# Designing a minibinder against a Pedobacter DUF3108 protein

The surface covered on this DUF3108 domain-containing protein from Pedobacter combines an exposed strand edge, aromatic patches and two arginines. The binder is a 91-residue miniprotein. All structures and outcomes here are computed, so each change in affinity is a prediction and none is a measurement.

Target sequence: MNLYSYFFVAGASAFCFLISRPAAAQETKVDPIIIKADRNTLLRSFIDLDGGKRVSHAISIGSPMQVHYTYDADNGELVLLWKGEFLDATPMWHDRGDGSSRPLGKAIQIGDAIPQIQRLATLQSELKKDTTGSGFKPKGYTLDASGLPVFKYRIYGLSVKDMTRVIDGSQGIRREIEAEGSAKDLYLCLARANAIEQKDGKYVISDKAYSITVEDEKALKPVVRTIQGTQELLVPFQGKIIYSILFNQ

Starting binder: MDGEIEEIELVSPSGRSIDPVRVDLDSLREFRRDFGIRPTSDVVSISVRRESEDEIVVEYEDSNGNDWEFSIPSGDRERLVQHVLQILLFP

Predicted complex (target, then binder):
Amino acid sequence: MNLYSYFFVAGASAFCFLISRPAAAQETKVDPIIIKADRNTLLRSFIDLDGGKRVSHAISIGSPMQVHYTYDADNGELVLLWKGEFLDATPMWHDRGDGSSRPLGKAIQIGDAIPQIQRLATLQSELKKDTTGSGFKPKGYTLDASGLPVFKYRIYGLSVKDMTRVIDGSQGIRREIEAEGSAKDLYLCLARANAIEQKDGKYVISDKAYSITVEDEKALKPVVRTIQGTQELLVPFQGKIIYSILFNQ
Amino acid sequence: MDGEIEEIELVSPSGRSIDPVRVDLDSLREFRRDFGIRPTSDVVSISVRRESEDEIVVEYEDSNGNDWEFSIPSGDRERLVQHVLQILLFP
């Protein structure tokens, strides 16, 4: 990879202006831009979800273990999970930056681009569809030496750290969310689906594409509720939660 | 402020210091326009600093008033350059 070519291209707008305006020639052939995950890899892009909702600050994390996920930095939520090859960035560049990067495996949608942490007055309260009123502020991330991120944001007066890792054997991902500060009536919505079945210590989610396990489940007391025909897995949030999302066998 | 220039000191993969990369924000916006890149926000300011021997911090403010901070290991220059470019093009 020529590291200077990106900077040169970014700064070369003034240079190209001095030489001449490029001809209006249109390329009829598009070279693919495939992002491999030969090492832990992070890519910012747009990601379009089913139903047409666009995640504008999507951060996709690729792993050599061939398990990948997409984080929505505007909501602190994981939205996609898949196995296989990592990411096709071709539409993002060749649709003039208006395109979405595309997972190269069959993506499982695990979030709906809504806040992961929710303040609910009662267990009959509907989930909020955006961060309005929460004081949400994205705060970026810290990469460790292996290129793995800890995502950061503020919400409801809390400072949140959010770390996800691929589980040995490529079985799924394990997510740890930890917050500093204090707030009441907080929950994480871990899944929304037509059906959530609790079996053998797992929550089996819609069409059985994946399951969820929650560490310290007895102490945290997760709830499966039904709102307008949709089932939701909620976990009270008291400052720390660890859970895993597992591909079904 | 339109036309504000940010200087970003970069170190080559071989460890040699190179001249700071000057990023003209108006030229960056013109480049995005010419290639049809349409971010949902813009970069108001950006800085890159060495926080410690092993840590580089990239901070930027977007046009929506958010402050972003990214901490990257100093030995992974390729990631640093890729992150700065991604932030400038798709803030």

At the start, the binder's third strand pairs with target K139, Y141 and L143 through backbone hydrogen bonds. Its third helix lies across target L42, L43 and R44, binder D76 and E78 form salt bridges with target R39, and binder I37 and F90 rest against target W93. Each candidate is made from, and compared with, the reference: the best design so far.

Candidate 1. R77F, in the third helix, decreases predicted affinity and is dropped. Neither arginine nor phenylalanine keeps a steady contact with the target, so the contacts do not explain the loss.

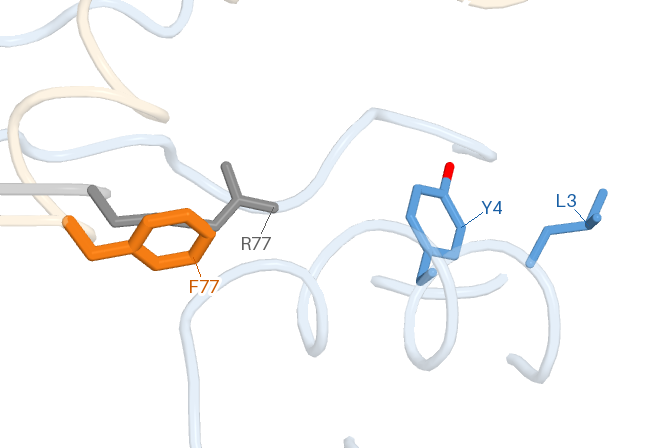
R77F near target L3 and Y4, with the old side chain in gray, the new one in orange and target residues in blue. Each close-up shows one of several predicted models, with close polar atoms joined by dashes; only those that persist from model to model count as bonds in the text.

Candidate 2. With H83E, also in the third helix, predicted affinity increases, and this becomes the reference. Histidine lay against target L42, Y141 and L143 and hydrogen-bonded to Y141; glutamate keeps only the Y141 contact and hydrogen bond. Binder Q82 gains a hydrogen bond to the target A10 backbone, while binder I72 leaves target L143. A carboxylate may be the better partner for the tyrosine hydroxyl.

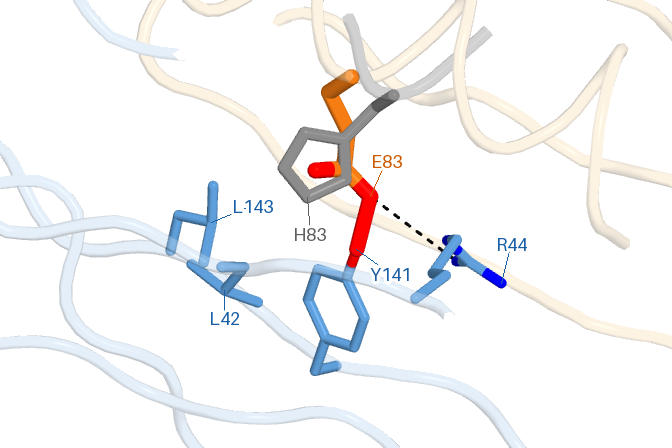
H83E with target L42, R44, Y141 and L143.

Candidate 3. The loop mutation S14Q lowers predicted affinity and is not kept. Neither residue engages the target steadily. The effect may be indirect, since binder V21 loses target Y6 and binder Q82 loses its bond to target A10.

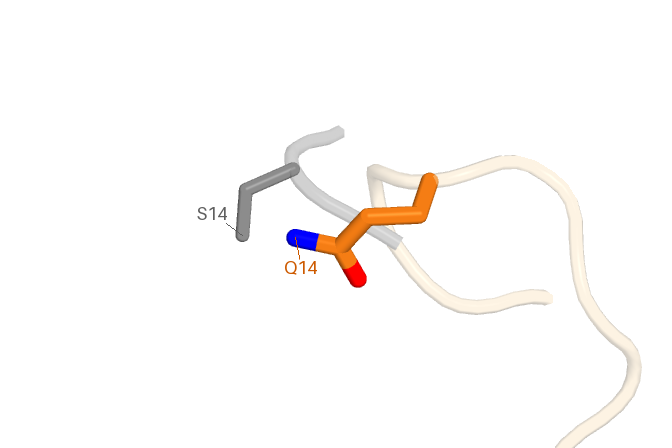
S14Q, with the old binder laid onto the new pose and no target residue close enough to draw.

Candidate 4. F70W, D76F and E78L together decrease predicted affinity sharply and are discarded. The binder can no longer be placed reliably. In the reference, F70 on the third strand sits against target R44, G140 and Y141, loop residue D76 pairs with target R39, and helical E78 only grazes the target. Crowding by tryptophan and loss of the salt bridge are both plausible causes, but cannot be separated.

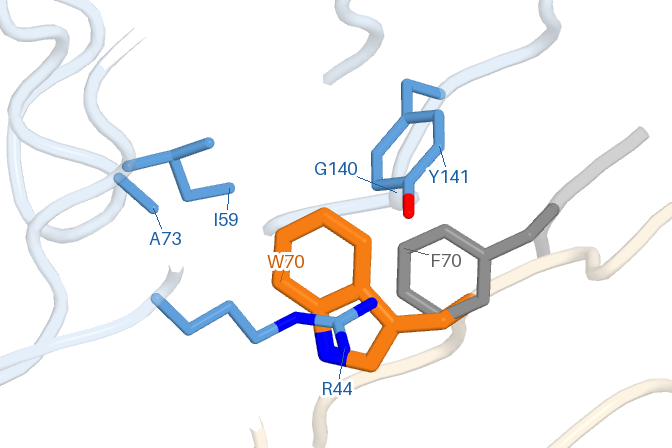
F70W with target R44, I59, A73, G140 and Y141.

Candidate 5. Q82E, in the third helix, leaves predicted affinity essentially unchanged, and the reference stays. Glutamine hydrogen-bonded to the target A10 backbone and touched target A14; glutamate instead forms a salt bridge with target R39. Binder F31 loses target L3 and binder D34 loses its hydrogen bond to target Y4, so gains and losses may cancel.

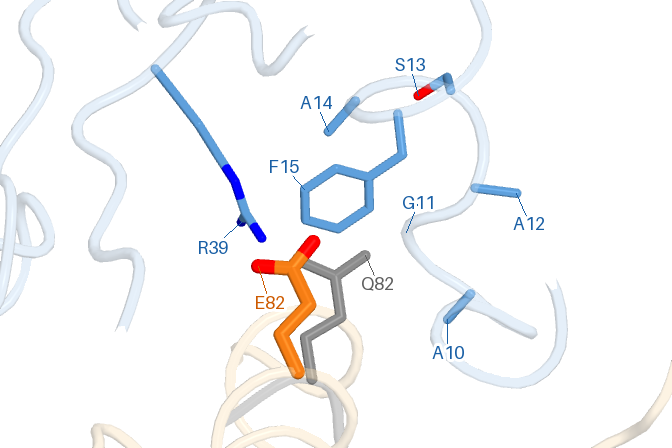
Q82E with target A10 through F15 and R39.

Candidate 6. For R38K, Y60F and E78T, predicted affinity decreases, and none is kept. Loop residue 38 trades a faint contact with target F46 for contact with target G97. Position 60, in the second strand, loses its hydroxyl and its slight touch on target R44, while T78 remains marginal. Binder F31, F35 and Q82 lose contacts with target L3, Y4 and A10, respectively. No single mutation can be blamed.

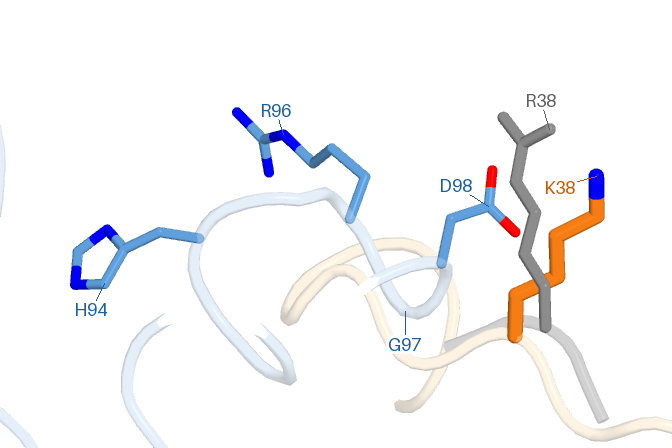
R38K with target H94, R96, G97 and D98.

Candidate 7. I87V, in the third helix, brings a large decrease in predicted affinity and is rejected. Both side chains merely brush target R44, and binder F31 gains a contact with target I19. These contacts do not account for the drop; the missing methyl group may matter to the binder's own packing.

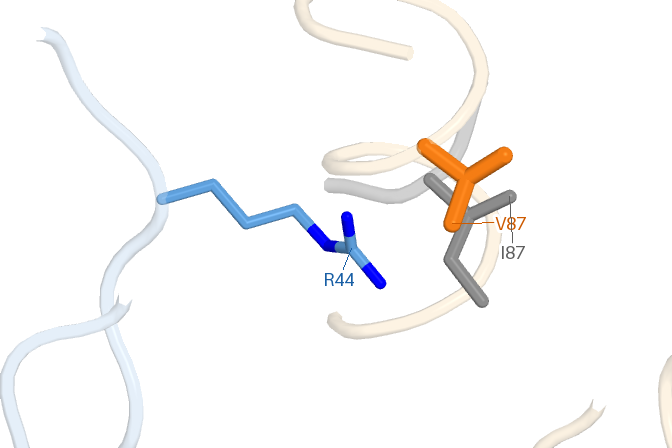
I87V with target R44.

Candidate 8. Combining R22Y, E78H and R79E lowers predicted affinity steeply, and the reference stands. The model finds no dependable placement. Loop residue R22 and helical E78 had little target contact, but R79 hydrogen-bonded to the target N40 backbone and leaned on target L143. Glutamate would remove the like-charge pairing with target R39 but cannot donate that hydrogen bond. Its share of the loss is unknown.

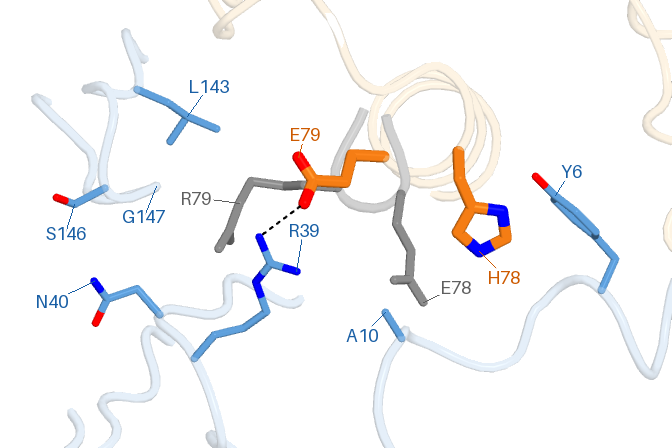
R79E and E78H with target Y6, A10, R39, N40, L143, S146 and G147.

Candidate 9. G36T, E78N and E83F cause a large fall in predicted affinity and are set aside. The modelled complex is too uncertain to read new contacts from. Phenylalanine cannot reproduce the hydrogen bond from E83 to target Y141, and threonine could restrict the loop at G36, which skims target H94 and D95. Either may contribute, as may the charge lost at 78.

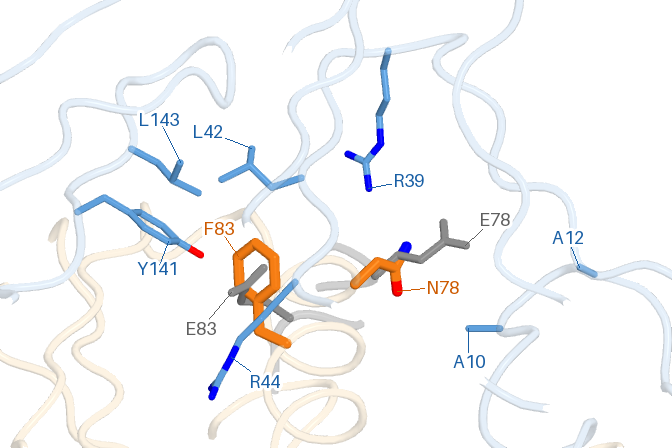
E83F and E78N with target A10, A12, R39, L42, R44, Y141 and L143.

Candidate 10. With F31I, E78Q and E83R, predicted affinity decreases greatly, and all three are dropped. Again no trustworthy pose emerges. The set removes a second-helix aromatic ring that lay against target L3 and Y4, neutralizes position 78 and reverses the charge beside target Y141. Extra positive charge may suit this arginine-bearing surface poorly, though the mutations are not tested separately.

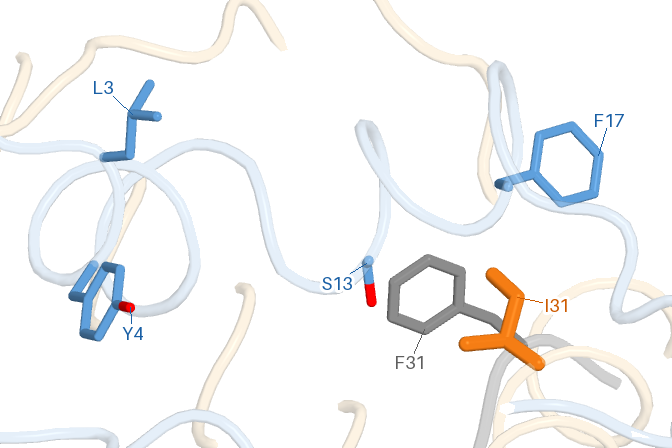
F31I with target L3, Y4, S13 and F17.

Candidate 11. R79M alone decreases predicted affinity sharply and is not retained. Methionine keeps the contact with target L143 and removes the positive charge near target R39, but loses the hydrogen bond to the target N40 backbone. The salt bridge from binder D76 to target R39 also goes, as do contacts from binder V21 and Q82. Arginine's hydrogen bonding appears to outweigh any repulsion, which also fits the candidate containing R79E.

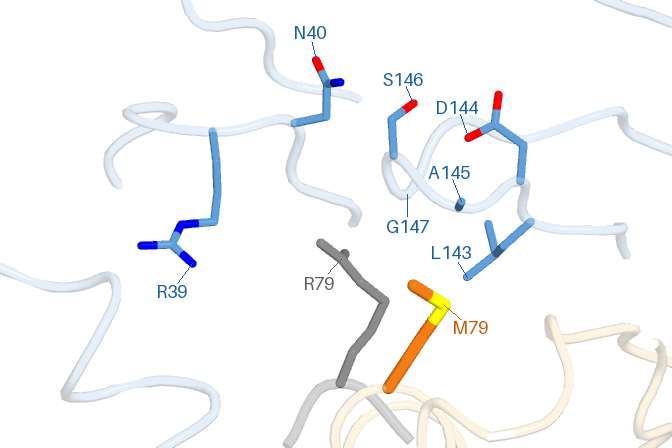
R79M with target R39, N40 and L143 through G147.

Candidate 12. E78L by itself lowers predicted affinity, so glutamate stays. Glutamate grazed target A10, A12 and S13; leucine grazes target R39, and binder Q82 loses its bond to target A10. Negative charge near target R39 may help even without a steady salt bridge. This loss is smaller than in candidate 4, suggesting that F70W, D76F or both added to that one.

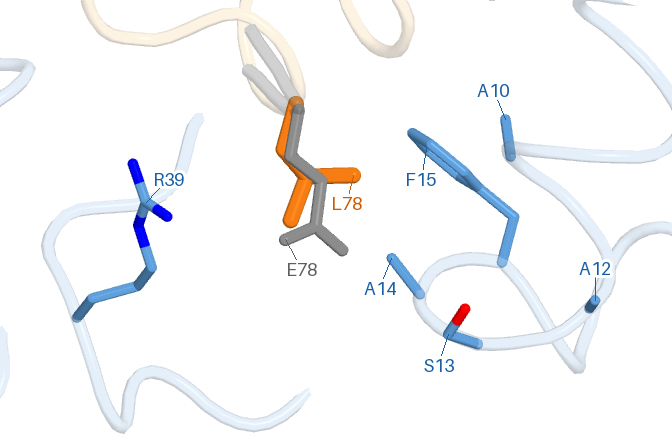
E78L with target A10, A12 through F15 and R39.

Candidate 13. V21T, V23I and F70M increase predicted affinity, and all three enter the reference. Loop residue 21 gives up target Y6, and position 23 still has no steady target contact. Methionine at 70 touches only target Y141, where phenylalanine also reached target R44 and G140. The pose shifts: binder S41 hydrogen-bonds to target H57, binder E78 pairs with target R39 and binder E83 meets target L143, while binder F31 and D34 leave the target's N-terminal helix. A flexible methionine may ease this shift, but the credit belongs to the set.

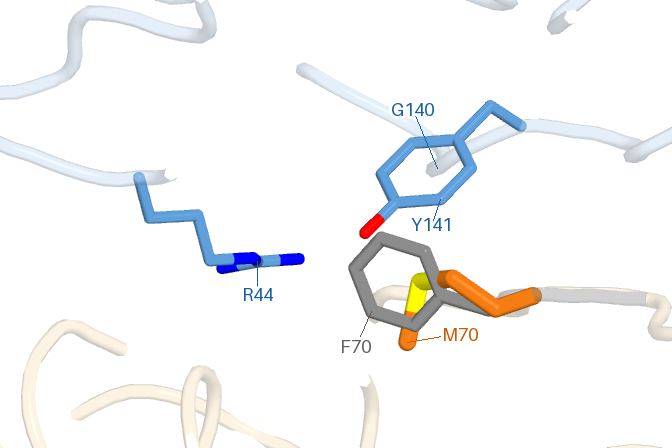
F70M with target R44, G140 and Y141.

Candidate 14. Q82E, made on this new background, raises predicted affinity and is carried forward. Glutamine here had no steady contact. Glutamate nestles against target N2, L3 and Y4, hydrogen-bonds to the L3 backbone and forms a salt bridge with target R39. The pose moves again, bringing binder P13 onto target F8 and G11 and pairing the backbones of binder R38 and target R96, while binder T40, S41 and Y60 lose contacts. Unlike in candidate 5, the carboxylate reaches both the arginine and the start of a helix, where free backbone NH groups suit an acid. That may explain the different outcome.

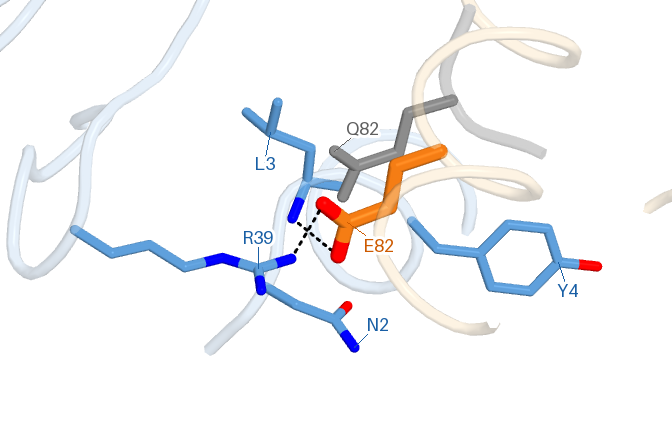
Q82E with target N2, L3, Y4 and R39.

Candidate 15. After F35V, in the second helix, predicted affinity decreases, and phenylalanine is kept. Valine still touches target F7 and W93, but the pose shifts. Binder V11 and P13 lose target Y4, F8 and G11, while binder T40, S41 and Y60 regain their contacts. The larger ring probably fills the space between the target's aromatics better.

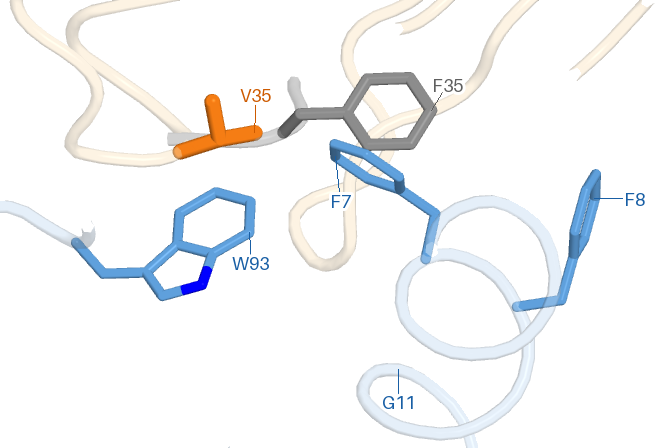
F35V with target F7, F8, G11 and W93.

Candidate 16. D67A, in the third strand, reduces predicted affinity and is not adopted. Both residues only skim target P138 and K139, yet the pose shifts and binder V11 and P13 again lose their contacts. Aspartate may attract the target lysine from a distance, but direct contacts offer little explanation.

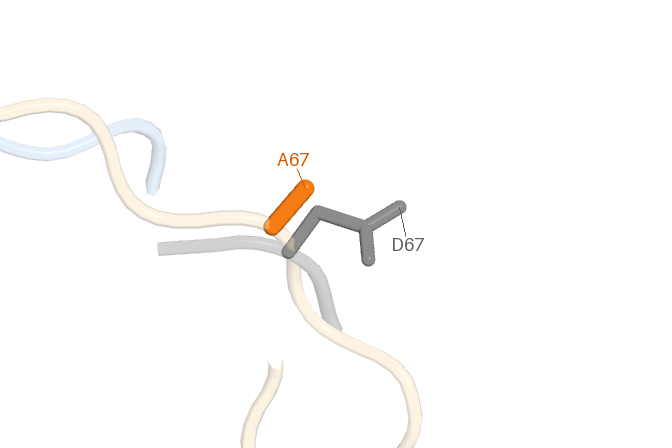
D67A, with no target residue close enough to draw.

Candidate 17. G36D, Q86W and F90Q together decrease predicted affinity, leaving the reference in place. Position 36 remains peripheral. In the third helix, tryptophan at 86 reaches target I35, M92 and W93 but lacks glutamine's hydrogen bonds to the target L42 and R44 backbone. Near the C terminus, glutamine at 90 hydrogen-bonds to target R44 but gives up phenylalanine's contact with target M92 and W93. The pose shifts, and binder V11, W68 and I72 each lose a contact. Swapping the polar and aromatic roles seems unfavorable, though no mutation is isolated.

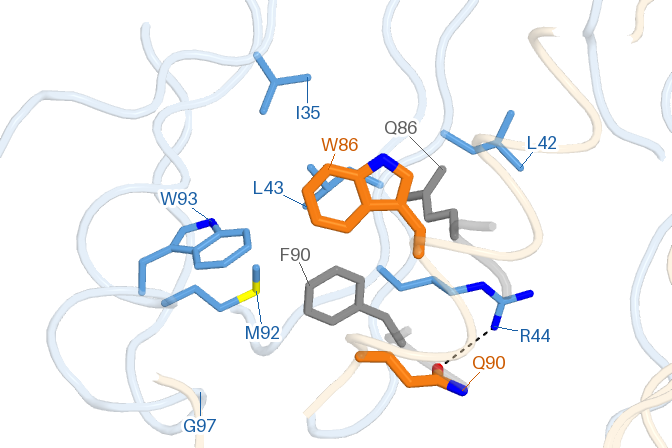
Q86W and F90Q with target I35, L42, L43, R44, M92, W93 and G97.

The best design is candidate 14, which carries V21T, V23I, F70M, Q82E and H83E. Its predicted affinity is far above that of the start, and its interface is modelled with confidence.

Final binder: MDGEIEEIELVSPSGRSIDPTRIDLDSLREFRRDFGIRPTSDVVSISVRRESEDEIVVEYEDSNGNDWEMSIPSGDRERLVEEVLQILLFP

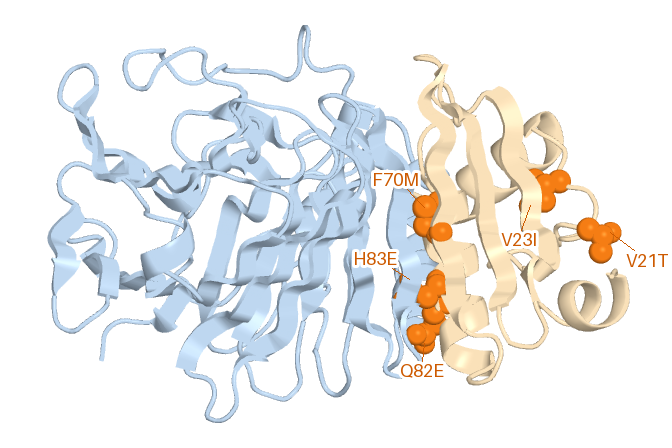
The final complex, with the target in pale blue, the binder in pale orange and side chains that differ from the start as orange spheres.

Against this target, the predictions favor a binder strand that pairs through E69 and S71 with target K139, Y141 and L143. Binder W68 covers target H57, A73 and P138, and M70 lies against target Y141. They also favor acids around target R39: D76 and E82 form salt bridges with it, and E82 also reaches the target L3 backbone when the pose allows. Glutamate is preferred to leucine at binder position 78 and to histidine at 83.

Hydrogen-bond donors at binder R79 and Q86 meet the target backbone at N40, L42 and R44, while aromatic F35 and F90 cover the patch formed by target F7, M92 and W93. The predictions argue against replacing R79 just to remove a like charge, shrinking F35 or I87, or assuming that binder residues with little target contact, such as S14, D67 and R77, are free to change.